# Nanobody design against a host attachment protein

The target is a host attachment protein, possibly a single domain of it.

Target sequence: MKQIGIWLDKQETNGVVLNNGKESFFNIVSELDFYNPKGGARSKTKWGPQDVVQDSKYLEREKHQLKKYFEEIAEQVSDADELAIFGPAETPDKFLDALKTRHSRLADKVKKTETTDSMTQNQFKALVKKSFGADDR

Starting nanobody, numbered sequentially along the chain: QVQLQESGGGLVQAGGSLRLSCAASGSISSDYFMGWYRQAPGKQRELVAVIIGGNKFYADSVKGRFTISRDNAKNTVYLQMDSLRPEDTAVYYCNADDADNDPEDYWGQGTQVTVSS

This is the structural model for those sequences.
């Protein structure tokens, strides 16, 4: 039985794989480039429609990059027998919704979605083991 | 060396509430999972709730009815149990678990919770 727990935000995904007593980790880095209008090196002092157009282009690029990022995660965990999804705010539910749309078989393997703050790799491994009852306690 | 002391168990009618407390003595890092397991007669011990930092996790069977909290200044973890059901009847154990896969974790002696119908 291959059990996979992932913690993801818009920047990266950290995964713990539990497979017949073997433990392994993976990391996926998002190509998402967050819009930051207050960023340090502003090249312009203008105000107006150009800023609105740039925001709109950023939002469309963000949607495309988020979809690509979610597809990469889905491919990485496609062989899971059970999947648990963690992350900040609504991110676990957004990823589950994406799986339901394009990866329904994998979505059926999701046993848990939980909103969580980031934690260390060792803390997350312990959480994943507890979530699947693999913490023999 | 860490010692855990549970309190707050007892007999309560279905639909009632109890609050369990677990005071820890000794050196516990704030990075330990602290929480509660329970064991009903003839069953395996099961996770009820755990807390690490600001993150709280619950078994599906208690989600929405139980609330875990932690007072780091008092080195104490609490389990507020509301809308209690007869199937919640068990010995409840406090646990402190080192996230670094230390082969030792710490357990209290347990406190009995009995929910009458």

All structures and outcomes here come from computation, and none reflects a measured affinity.

## 1. Candidate F57Y

F57Y adds a hydroxyl to a ring in the binder's CDR2 that packs against target F86, T116 and L127. Its predicted affinity trails far behind that of the working design, which is the starting nanobody. The model cannot place the candidate reliably, perhaps because this largely nonpolar patch lacks the room or a hydrogen-bond partner for the hydroxyl. F57 stays.

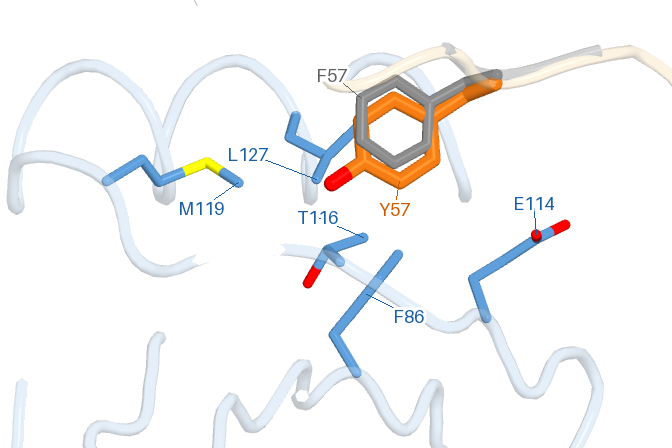
F57Y is overlaid on the earlier pose near target F86, T116 and L127, with the old side chain gray, the new one orange and target residues blue. In every panel, a dashed line is a polar contact in that particular model; the discussion ignores those that don't recur across predictions.

## 2. Candidate D105S

D105S replaces a CDR3 aspartate that rests against target R137 and forms a salt bridge with it. The substitution is predicted to weaken affinity sharply, and no dependable binding mode emerges. Serine is shorter and uncharged, so losing the ion pair is the likely cause. D105 is retained.

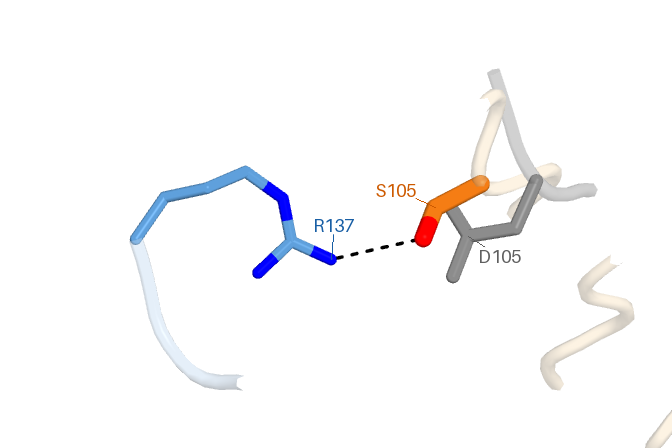
D105S is shown with target R137.

## 3. Candidate I52D

I52D puts a carboxylate in CDR2, where isoleucine packs against target Q123. Predicted affinity is severely compromised, and the candidate's position on the target is uncertain. Aspartate offers little nonpolar surface and is costly to strip of water, which probably makes it a poor fit for a packing role. The working design keeps I52.

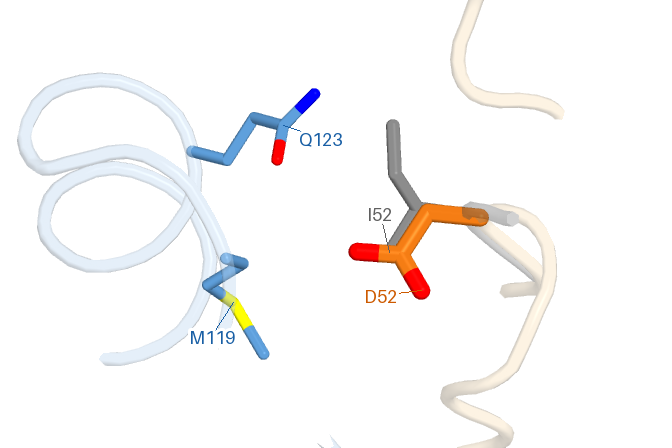
I52D is overlaid on the earlier pose beside target M119 and Q123.

## 4. Candidate D31S

D31S shortens and neutralizes a CDR1 residue that only grazes target Q123. The variant is expected to bind about as well as the working design. S31 forms a backbone hydrogen bond with target Q123, and binder D100 also gains a hydrogen bond to that glutamine. These bring no net benefit, but the charge at position 31 appears dispensable. The substitution is not adopted.

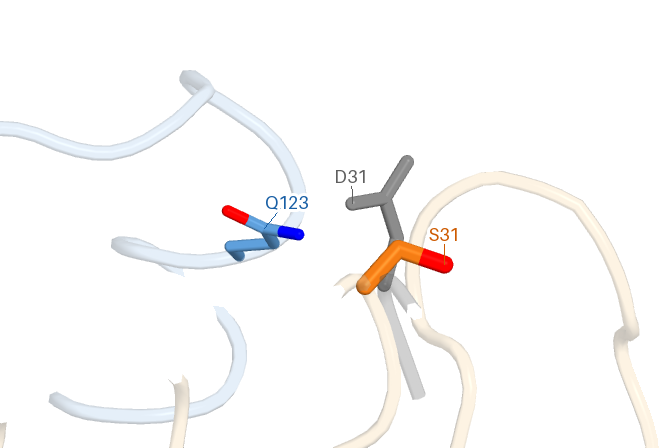
D31S is shown with target Q123.

## 5. Candidate D31E

D31E keeps the charge and lengthens the side chain at the same glancing contact with target Q123. For predicted binding, it is essentially neutral.

E31 also makes a backbone hydrogen bond with target Q123. Binder D100 gains a hydrogen bond to that residue and packs against both it and target T120, while binder N55 loses its packing on target D117. The changes may offset one another, and D31 remains.

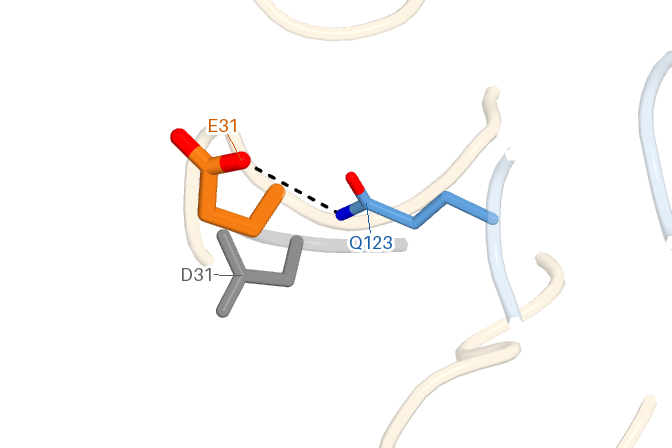
D31E is shown with target Q123.

## 6. Candidate D31P

D31P introduces proline where the binder's aspartate brushes target Q123. In the model, this seems highly unfavorable to binding, and no convincing complex forms. Proline restricts the backbone and removes its amide hydrogen, so it may distort CDR1, which also carries the interface residue F33. The candidate is dropped.

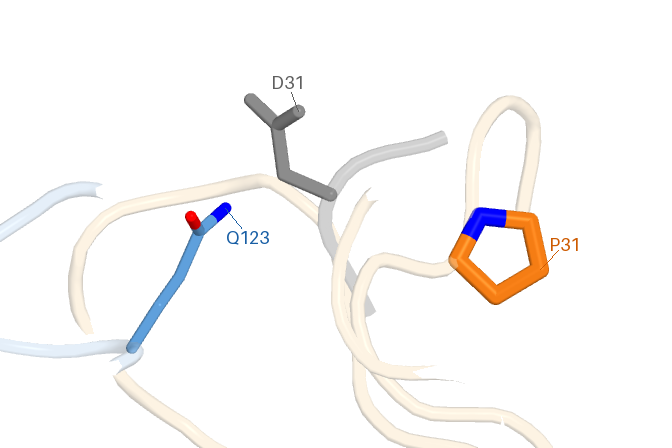
D31P is overlaid on the earlier pose beside target Q123.

## 7. Candidate D31L

D31L places a branched, nonpolar side chain at that light contact with target Q123. Its predicted affinity falls well short of the working design's, with no trustworthy placement on the target. So marginal a contact does not explain the loss. Since aspartate, serine and glutamate are tolerated while proline and leucine are not, this edge position may prefer a polar residue. D31 stays.

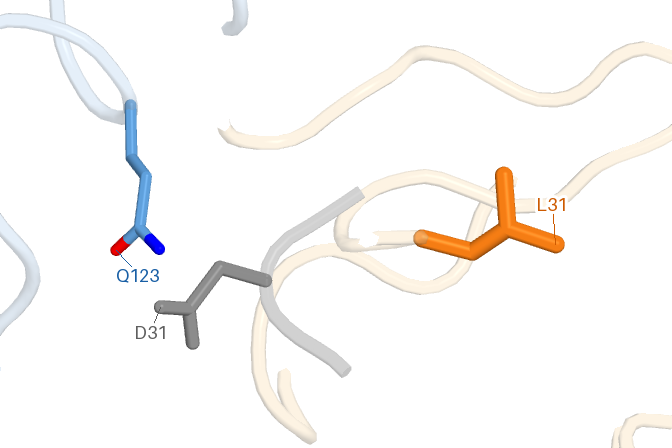
D31L is overlaid on the earlier pose beside target Q123.

## 8. Candidate A99Q

A99Q enlarges a CDR3 alanine that sits at the edge of contact with target N122 and Q123. It is predicted to reduce affinity greatly, and the binding mode is unresolved. The loop may lie too close to the target helix to fit more than a small side chain here. A99 is kept.

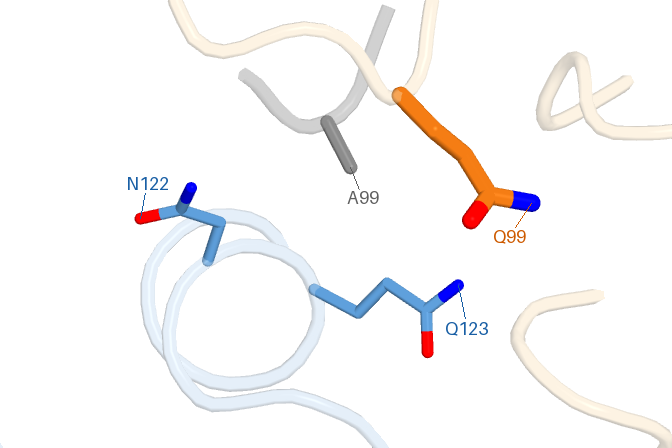
A99Q is overlaid on the earlier pose beside target N122 and Q123.

## 9. Candidate D100N

D100N swaps a carboxylate for an amide at a CDR3 position that hydrogen-bonds to target N122. Computed affinity is heavily compromised, and the model settles on no reliable arrangement. The two side chains are nearly the same size, which suggests that the charge, or the carboxylate's strength as a hydrogen-bond acceptor, matters here. D100 stays.

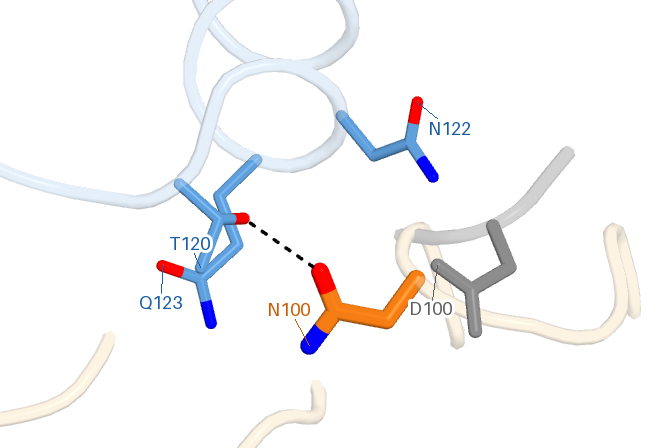
D100N is shown with target T120, N122 and Q123.

## 10. Candidate D100W

D100W puts a large aromatic ring in place of the binder aspartate that hydrogen-bonds to target N122. The variant is expected to bind far less avidly than the working design, and it cannot be placed with confidence. Tryptophan may crowd the helix, but asparagine also fares badly, so the missing carboxylate is the simpler explanation for both. The substitution is discarded.

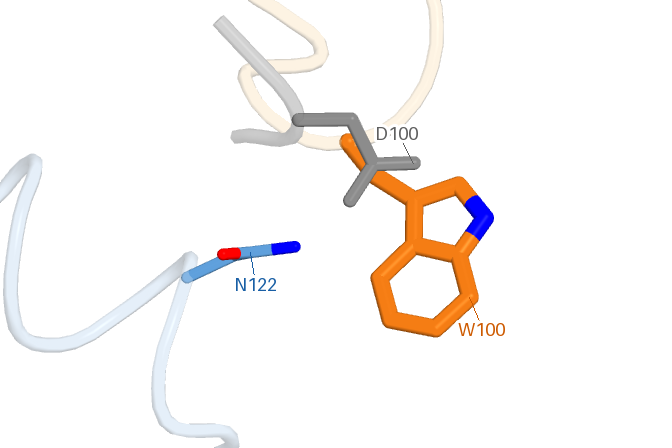
D100W is overlaid on the earlier pose beside target N122.

## 11. Candidate F57E

F57E replaces the binder ring that lies against target F86, T116 and L127 with an acidic side chain. For predicted binding, it is strongly detrimental, leaving no credible docked structure. Together with the tyrosine result, this suggests that the patch tolerates polar groups poorly. F57 is retained.

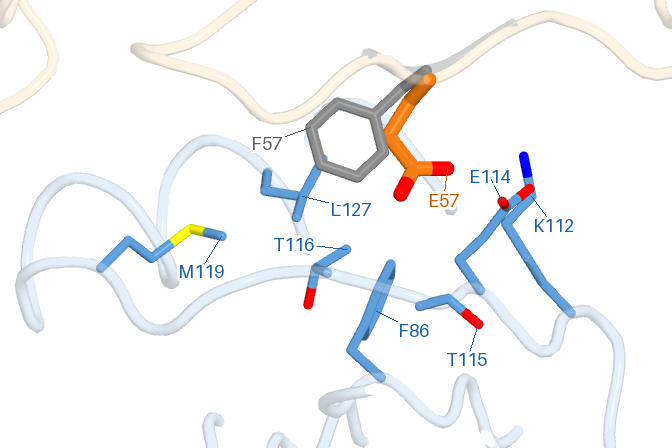
F57E is overlaid on the earlier pose near target F86, K112, E114, T116 and L127.

## 12. Candidate N101Y

N101Y adds an aromatic ring at a CDR3 position with no persistent target contact. The prediction suggests that it is unfavorable to binding. Y101 makes no lasting contact either, so the contacts do not account for the decline, though an effect on loop shape is possible. N101 stays.

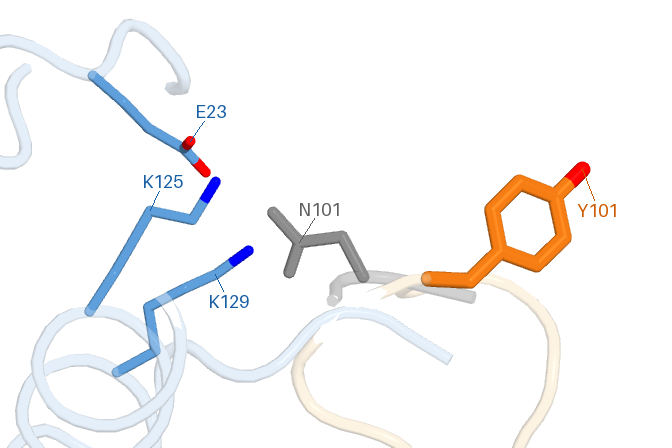
N101Y is shown with target E23, K125 and K129.

## 13. Candidate I52L

I52L moves the branch point of the CDR2 side chain that packs against target Q123. Its predicted affinity exceeds that of the working design.

L52 still packs against target Q123, while binder N55 loses its packing on target D117, so the contacts alone do not explain the gain. Leucine keeps the nonpolar character that aspartate lacks, and branching farther from the backbone may let it fit more comfortably than isoleucine. I52L joins the working design.

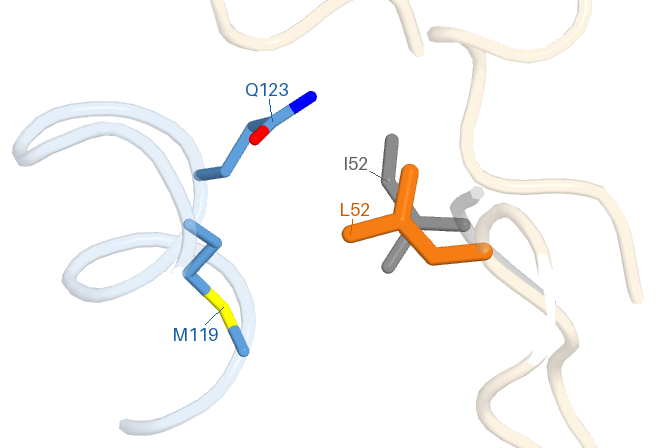
I52L is shown with target M119 and Q123.

## 14. Candidate G54S

G54S, made on the I52L background, gives a side chain to a CDR2 glycine that has no consistent target contact. It leaves predicted affinity about as it is. S54 forms a hydrogen bond to target D117, but a bond that merely replaces one to water may add little. The working design keeps G54.

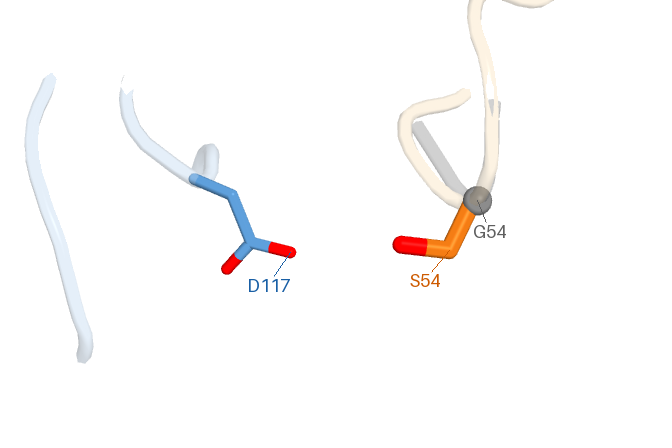
G54S is shown with target D117.

## 15. Candidate F57L

F57L trades the binder's flat ring for a smaller aliphatic side chain. In the working design, which carries I52L, F57 packs against target T116 and L127. Predicted affinity is improved.

L57 keeps the contact with target L127, gives up T116, and now packs against target K112, K130 and S131. Binder D60 also gains a salt bridge with target K112. Unlike tyrosine and glutamate, leucine adds no polar group, and its shape may let this part of the binder settle better against the helix and the lysines' hydrocarbon stems. F57L is carried forward.

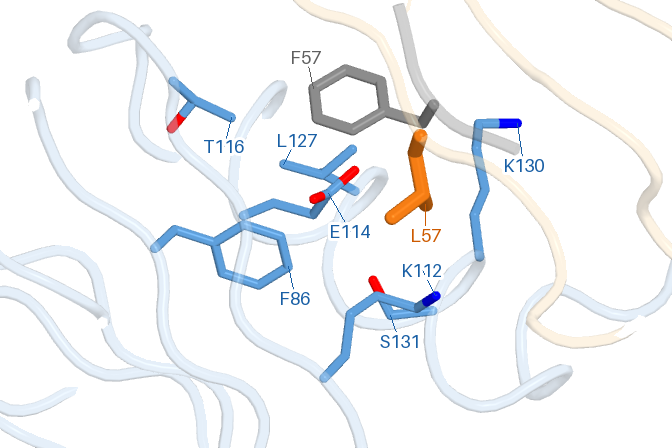
F57L is shown with target F86, K112, E114, T116, L127, K130 and S131.

## The resulting design

The best design overall is I52L+F57L. It is predicted to bind far better than the starting nanobody, and its interface is modelled with confidence.

Final sequence: QVQLQESGGGLVQAGGSLRLSCAASGSISSDYFMGWYRQAPGKQRELVAVILGGNKLYADSVKGRFTISRDNAKNTVYLQMDSLRPEDTAVYYCNADDADNDPEDYWGQGTQVTVSS

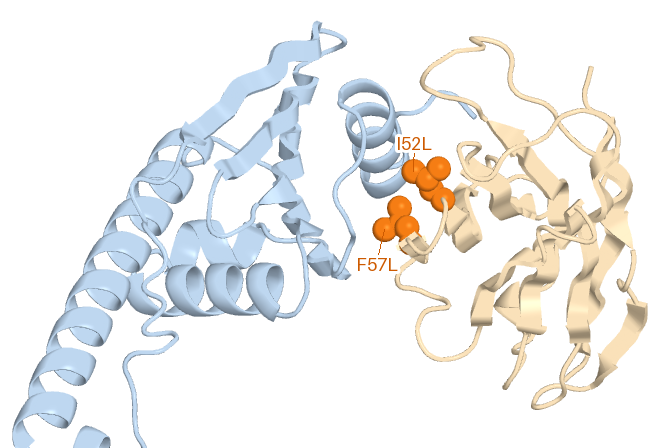
The final complex is shown with the target pale blue, the binder pale orange and the I52L+F57L side chains as orange spheres.

## What the predictions favor

The predictions favor nonpolar packing along the target helix that carries Q123, A126, L127 and K130. Binder F33 spans these residues, with binder L47 and V50 against target K130 and binder L52 against target M119 and Q123. Binder L57 covers target L127 and its neighbors. Leucine is the preferred residue among those tried at both 52 and 57.

Around this core, the target's charges call for complementary partners. Binder D97 pairs with target K130 and R137, binder D105 with target R137, binder D60 with target K112, and binder K63 with target E114. Binder D100 hydrogen-bonds to target T120 and Q123 in the final model. Substitutions support keeping the aspartates at 100 and 105, while the other charge pairs are untested.

Binder Y37 adds hydrogen bonds to target K130 and D135, and binder W107 packs against target R137. Binder N55 and Y58 make backbone hydrogen bonds with target D117 and K112, respectively. These positions are also untested.

In the binder, the predictions argue against aspartate at 52, tyrosine or glutamate at 57, proline or leucine at 31, and added bulk at 99 or 101. New peripheral hydrogen bonds at 31 or 54 bring no clear predicted gain. The favored approach is to preserve the CDR3 carboxylates at 100 and 105 and refine the shape of the nonpolar side chains in CDR2.